A minibinder for an Alistipes helix-turn-helix protein

A phenylalanine set among small and polar helical residues is the landmark of this site on a helix-turn-helix domain-containing protein from Alistipes. The starting binder, 76 residues in three helices, covers it and also lies along a long target helix. Every structure and outcome here is a prediction, with no binding measurement behind it.

Target sequence: MNKKDQVNALISYFSNGNKTAFASKLGLKPQSISNWITRNTFDADLIFSKCEGVSAEWLLTGEGDMLINKTEAQREDSVTERSHIQELTQIIQNQAKVLLEQQRFINTHFPKAMREQISTPPLLDVEKSPDIEHIKD

Starting binder: SDDDIDDLIQMLRVFQKAMRLANNNPKEILRYLRLYEKLSQRVLKYIEKDDEPSEEAPFLFIELQRALQKLIKNIQ

Modelled complex:
Amino acid sequence: MNKKDQVNALISYFSNGNKTAFASKLGLKPQSISNWITRNTFDADLIFSKCEGVSAEWLLTGEGDMLINKTEAQREDSVTERSHIQELTQIIQNQAKVLLEQQRFINTHFPKAMREQISTPPLLDVEKSPDIEHIKD
Amino acid sequence: SDDDIDDLIQMLRVFQKAMRLANNNPKEILRYLRLYEKLSQRVLKYIEKDDEPSEEAPFLFIELQRALQKLIKNIQ
């Protein structure tokens, strides 16, 4: 779903198709909404702040349901929270490798003053996760 | 179309706000880790295509790392 289609879906749901009412809800002029549609863009931060119940995933990626009240049903209710935690652990290990590459890039390409702003705790604990096979495909 | 730096900053702000509103149950944590993965790939795509990285690029990496650390702490 492209961004102009997302804007039109939001206008339909939150303002019954009334572009002027939607603009007023956001504290904008109607021309701002028309410009978003023409330019295939929107202010995601403003929409998320003013449109209660909008899914961050849908807003940022165009995927999934627009509203968070449509959480996916647990079709397989036997899926345990441990299975979800195992999947999370695999994702985190993949992200730790990505973050190490990002750290190397930052150290190489940015001034020393900017490096001081990134002195957060390292993610070494992620690499020390239990022996979990990679999902690298 | 490709993200610019302002798109990525807006994306990160929405992600941070959504995390503050989220419950710390396993399904919410998993949803945000999957979203984090998609957002981190967009940031990597941005820096790979640009030979002159924005001075704001370190901000994106710092806040992505902080978001991941918060998600990991919630798994304990």
């Amino acid at each position: 779903m492209n961004k102009k289609d997302q804007v039109n879906a939001l206008i339909s749901y939150f303002s019954n198709g009334n572009k002027t009412a939607f603009a007023s809800k956001l504290g904008l002029k109607p021309q701002s909404i028309s410009n978003w549609i023409t330019r295939n863009t929107f202010d995601a931060d403003l929409i998320f702040s003013k449109c209660e119940g909008v899914s961050a995933e849908w807003l940022l990626t165009g995927e999934g349901d627009m509203l968070i009240n449509k959480t996916e049903a647990q079709r397989e209710d036997s899926v345990t929270e441990r299975s979800h935690i195992q999947e999370l652990t695999q994702i985190i290990q993949n992200q730790a490798k990505v973050l190490l590459e990002q750290q190397r890039f930052i150290n190489t390409h940015f001034p020393k003053a900017m490096r001081e702003q990134i002195s957060t705790p390292p993610l070494l604990d992620v690499e020390k996760s239990p022996d979990i096979e990679h999902i690298k495909d | 179309s490709d993200d610019d730096i302002d798109d990525l900053i807006q994306m990160l702000r929405v992600f941070q706000k959504a995390m503050r509103l989220a419950n710390n149950n396993p399904k919410e944590i998993l949803r945000y880790l999957r979203l984090y993965e998609k957002l981190s790939q967009r940031v990597l795509k941005y820096i790979e295509k640009d030979d002159e990285p924005s001075e704001e690029a370190p901000f994106l990496f710092i806040e992505l790392q902080r978001a991941l650390q918060k998600l990991i702490k919630n798994i304990q």

That phenylalanine is target F48, contacted by binder V14, K17, A18 and L21 on helix 1. Binder helices 2 and 3 follow the long helix from target H84 toward F110. Each round mutates the parent sequence, meaning the best binder so far, and is compared with it.

Round 1 makes L33W and L44W in helix 2, and the design scores above the parent sequence. Binder residue 33 keeps target I91 and trades L88 for Q95, while residue 44 keeps target Q102 and leaves V98. Broad indole rings may cover the long helix better than leucines, though neither is tested alone. Both carry forward.

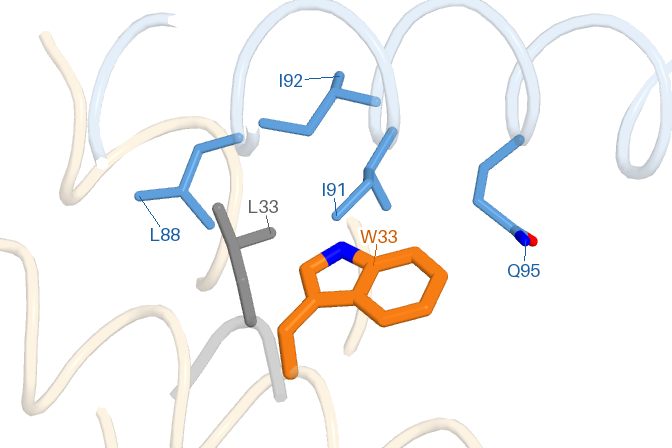
L33W near target L88, I91, I92 and Q95, with the old side chain gray, the new one orange and target residues blue. Each close-up shows one of several predicted models, with close polar atoms joined by dashes; only those that persist from model to model count as bonds in the text.

With S40N and P58L, round 2 ranks lower. Binder N40 adds a hydrogen bond to target Q102, and L58, in helix 3, meets the same target F110, M114 and I118 as the proline. The cost may lie farther off, where binder Q10 loses its hydrogen bond to target D43.

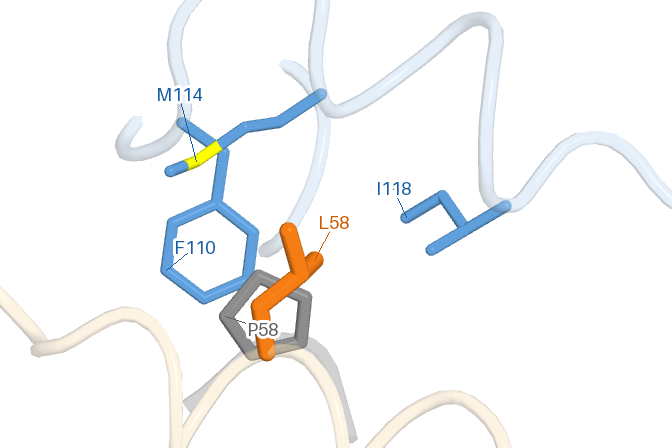
P58L beside target F110, M114 and I118.

Round 3, P26R with Q65T, scores far below the parent sequence. Binder P26 rests against target E81 and I85, whereas arginine only grazes I85 and L88. Binder residue 65 makes little contact either way. Proline suits the start of a helix and threonine is a poor helix former, so the binder's own structure may suffer too.

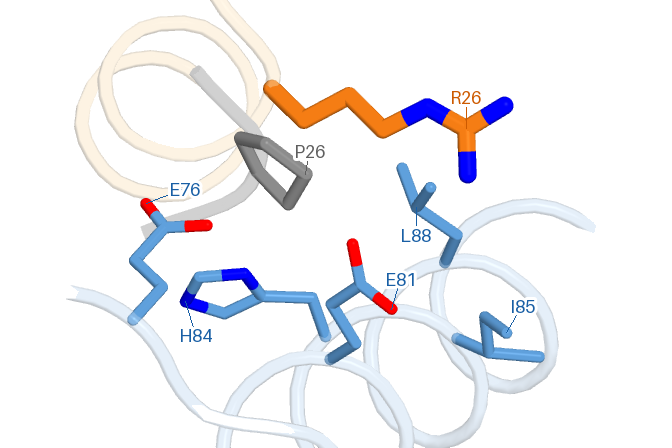
P26R near target E81, H84, I85 and L88.

A18S and K27M rank far lower in round 4, and the binder cannot be placed reliably. In the parent sequence, binder A18 touches target F48 and binder K27 lies against target E76 and H84. A hydroxyl beside the aromatic ring, or the loss of a positive charge near the glutamate, could be responsible.

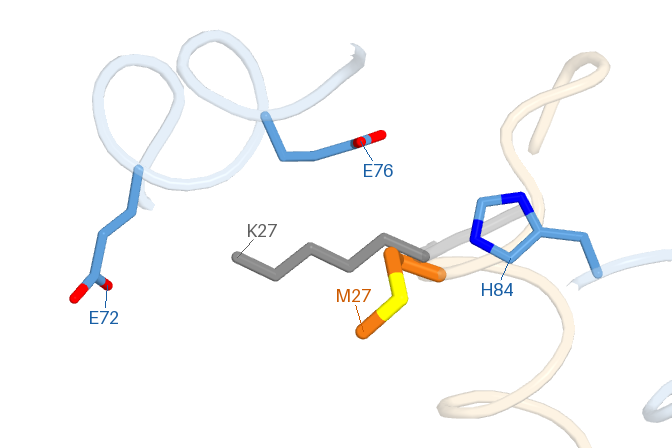
K27M with target E72, E76 and H84.

Round 5 combines Q10M, L39F and I72L and scores far below the parent sequence. Binder Q10 hydrogen-bonds to target D43 and the backbone of A44; methionine keeps some packing but neither bond. Binder residue 39 loses target L60, residue 72 loses target L123, and binder R42 gives up its bond to the L60 backbone. Any of these losses could contribute.

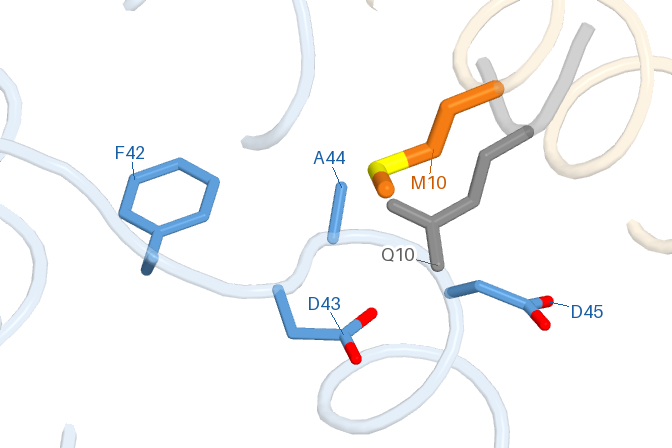
Q10M beside target D43, A44 and D45.

In round 6, V14K and K73M rank far lower, with no dependable binding position predicted. Binder V14 nestles among target A44, D45, F48 and L60, while binder K73 has no lasting contact. The likelier cause is the long, charged lysine in a snug, largely nonpolar site.

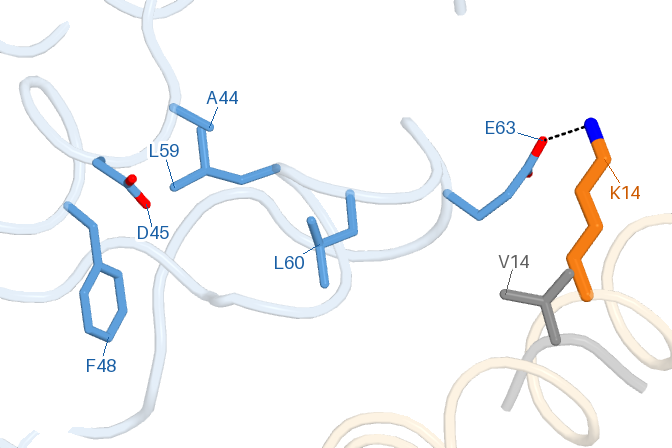
V14K among target A44, D45, F48 and L60.

R34Q and Q69E, in round 7, score below the parent sequence. Binder residue 34 has no stable partner before or after, and E69 sits closer against target L123 than glutamine does. These contacts do not explain the drop, although both mutations make the binder more negative toward an acidic target.

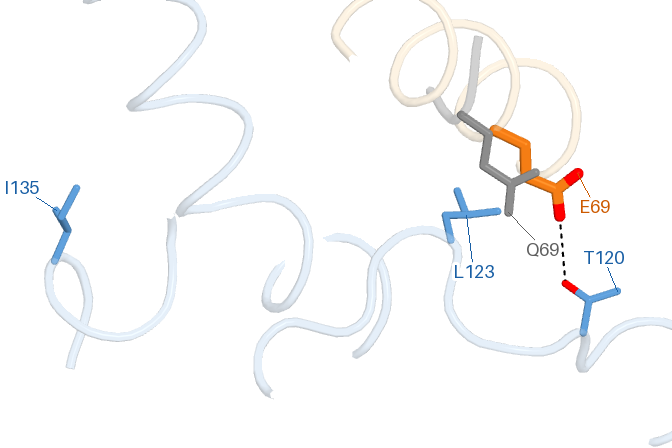
Q69E near target T120, L123 and I135.

Round 8 tries I72L and I75F near the end of helix 3 and ranks about level. Binder L72 keeps target L123, but F75 loses the isoleucine's packing on target L88 and I92. New contacts from binder W33 to target I92 and binder E37 to target I91 may compensate. The parent sequence stays.

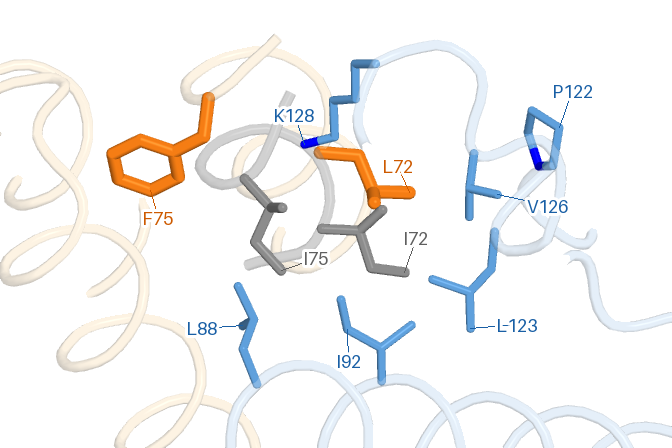
I72L and I75F with target L88, I92 and L123.

For R34E, L35R and L39F, round 9 scores far below the parent sequence and yields no trustworthy arrangement of the complex. Binder L35 originally lies on target E57 and binder L39 on target L60, while R34 has no regular contact. Both designs containing L39F fall steeply, suggesting the ring fits poorly, but other mutations accompany it each time.

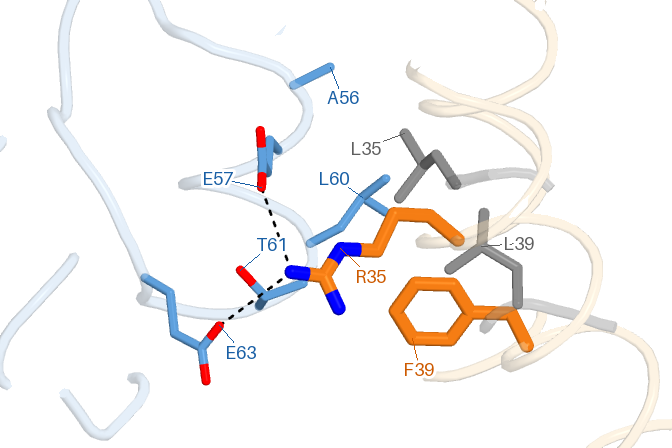
L35R and L39F near target A56, E57 and L60.

Round 10, with K27H and P58I, ranks lower. Binder H27 hydrogen-bonds to target E76 but leaves H84. Binder I58 holds only target F110, dropping M114 and I118, and binder A57 loses F110. Thinner coverage of this nonpolar patch plausibly outweighs the new bond.

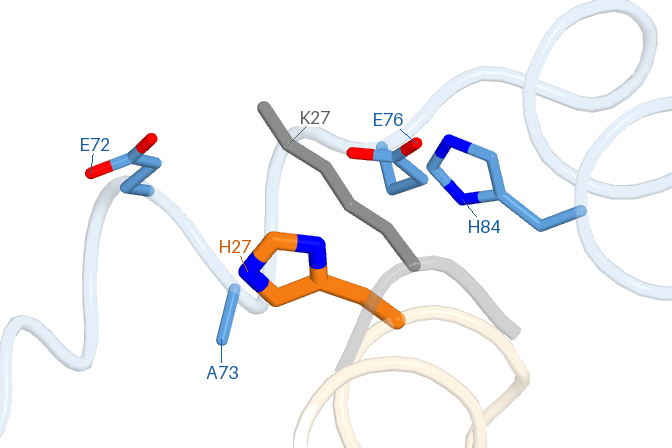
K27H beside target E76 and H84.

Round 11 puts F61Y, I62Y and Q65Y into helix 3 and scores above the parent sequence. The binder shifts: its residue 61 keeps target I106 and exchanges F105 and F110 for L99, Q102, Q103 and M114. Binder residue 62 moves from target I118 to Q117, and Y65 settles on target L99, which glutamine only brushes. Tyrosine's ring and hydroxyl probably suit this mix of nonpolar residues and glutamines. The three carry forward together, with credit shared.

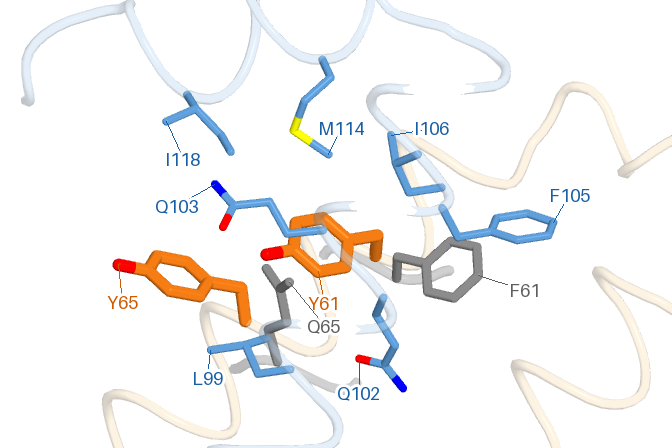
F61Y and Q65Y with target L99, Q102, Q103, I106 and M114.

L21R with I72V ranks lower in round 12. Binder R21 still lies on target F48, and residue 72 goes from no steady contact to skimming target S129 and D131. Arginine may be a poorer nonpolar cover for the ring, and binder Y61 also loses target M114.

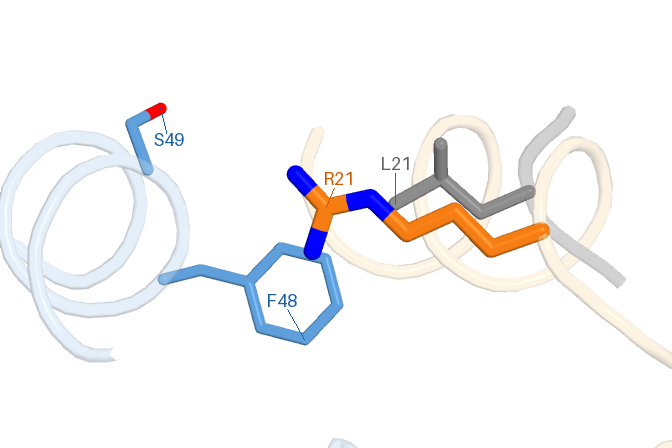
L21R beside target F48 and S49.

Round 13 brings Q10E and L30N and scores far below the parent sequence. Binder E10 keeps the bond to the target A44 backbone but places a negative charge beside target D43. Binder L30 packs against target H84, E87 and L88, whereas asparagine meets only I91. The binder moves and its R34 loses a salt bridge to target E87. Repulsion and lost packing are both plausible causes.

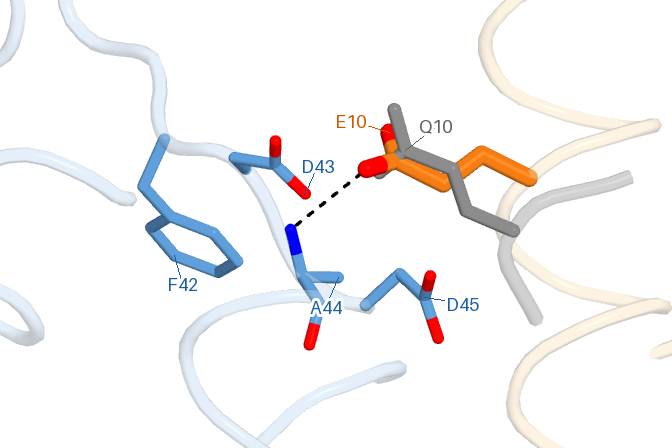
Q10E beside target D43, A44 and D45.

In round 14, P58L and Q69I rank lower. Binder residue 58 keeps target F110 and swaps A113 for M114, and the previously free residue 69 just reaches target P122 and D125. As the binder shifts, its P53 loses target F105 and H109, suggesting that proline 58 helps position the preceding loop.

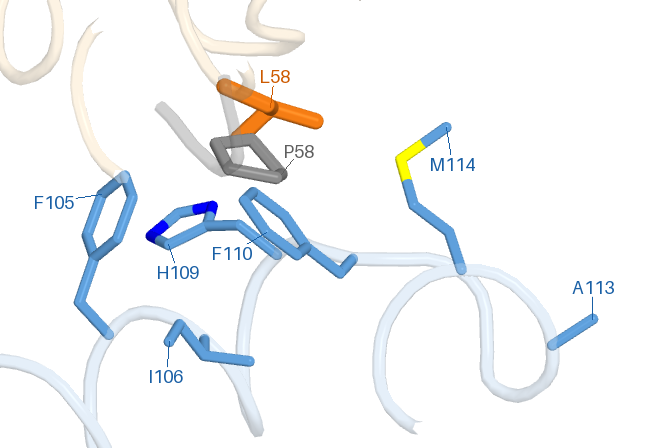
P58L near target F110, A113 and M114.

E37K and W44F leave round 15 scoring far below the parent sequence. Binder E37 lies on target I91 and Q95, and lysine keeps neither. Binder W44 by now spans target Q102, F105 and I106, while the smaller phenylalanine hardly reaches Q102. The binder shifts, probably because helix 2 loses support at both places.

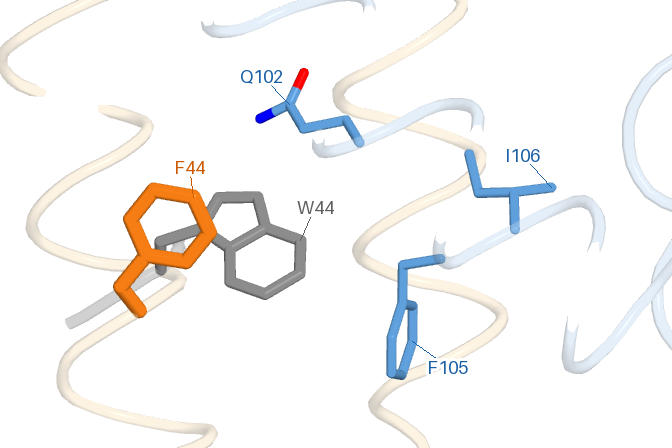
W44F with target Q102, F105 and I106.

Round 16, I29L with P58K, ranks lower. Binder residue 29 stays on target L88. Binder K58 keeps target F110 and bonds to the H109 backbone but leaves A113. The complex rearranges, and binder S40 and W44 both lose target Q102. Every design replacing proline 58 ranks lower, though none isolates that change.

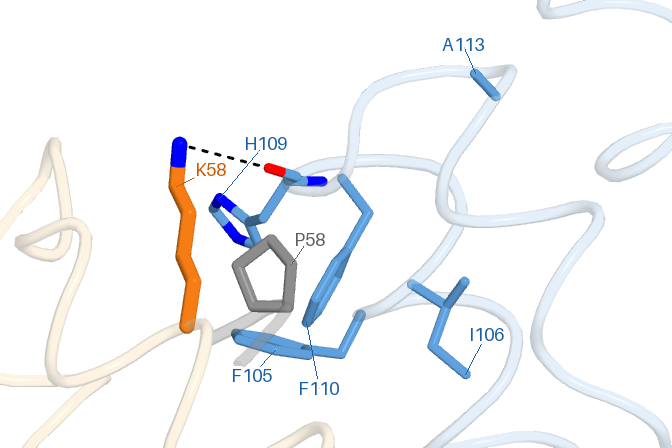
P58K near target H109, F110 and A113.

Round 17 pairs S40N with L68F and scores above the parent sequence. Binder S40 hydrogen-bonds to target Q102, and the longer asparagine reaches Q95 as well. Binder F68 extends leucine's contact with target L99 to Q95 and A96, where the small alanine presumably leaves room for a ring. Both carry forward. S40N also appears in the lower-ranked round 2, so its accompanying mutation or parent sequence seems to matter.

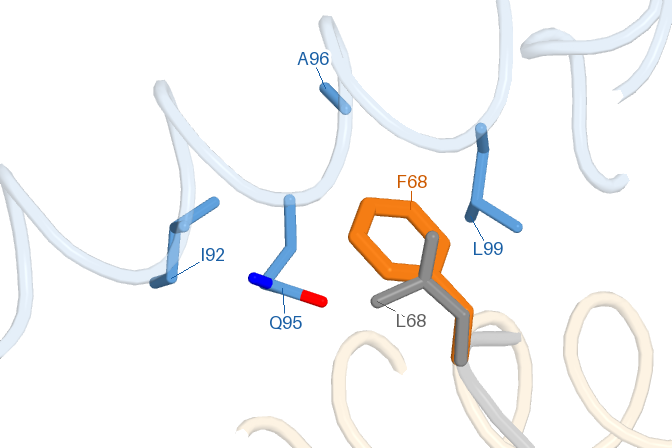
L68F with target Q95, A96 and L99.

With R34K and Y65E, round 18 ranks about even, and the parent sequence stays. Binder K34 preserves the salt bridge to target E87 and adds packing on I91. Binder residue 65 trades target L123 for a faint touch on L99, and binder N40 loses its bond to target Q95. Either the effects are small or they cancel.

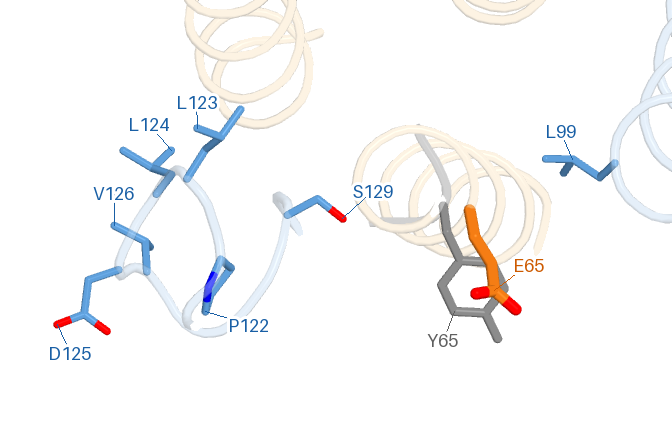
Y65E near target L99 and L123.

The best design is that of round 17, carrying L33W, S40N, L44W, F61Y, I62Y, Q65Y and L68F. It ranks far higher than the starting binder, and its interface is predicted with confidence.

Final binder: SDDDIDDLIQMLRVFQKAMRLANNNPKEILRYWRLYEKLNQRVWKYIEKDDEPSEEAPFLYYELYRAFQKLIKNIQ

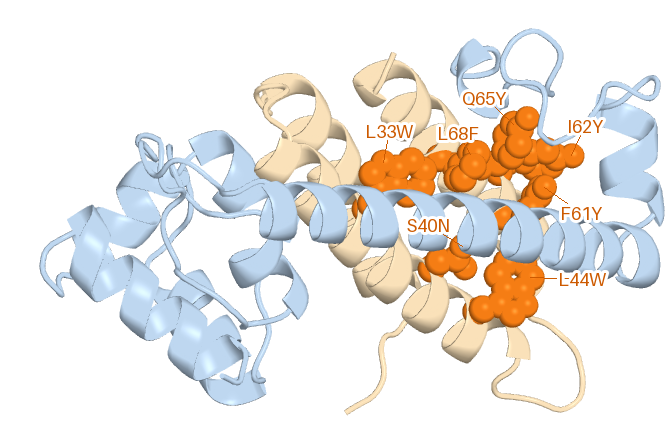
The final complex, with the target pale blue, the binder pale orange and side chains that differ from the start as orange spheres.

Around target F48 and L60, the predictions favor nonpolar side chains on the binder: V14, A18 and L21. Polar partners border them, with binder Q10 bonding to target D43 and A44, and binder K17 pairing with target D45. Binder K27 and a basic residue at 34 complement target E76 and E87.

Along the long target helix, they favor binder L30 against target L88, followed by large aromatics: binder W33 at target I91 and I92, F68 at A96 and L99, and W44 and Y61 at Q102 and I106. Binder N40 links target Q95 and Q102, and binder P58 sits against target F110. Binder positions 65, 72 and 75 appear more tolerant.

The predictions disfavor designs with charged or polar replacements at binder 14, 18, 21 or 30, an acid facing target D43, phenylalanine at binder 39 or 44, lysine at 37, or the loss of proline 26 or 58. Each of these is tested only alongside other mutations, so its individual effect remains an inference.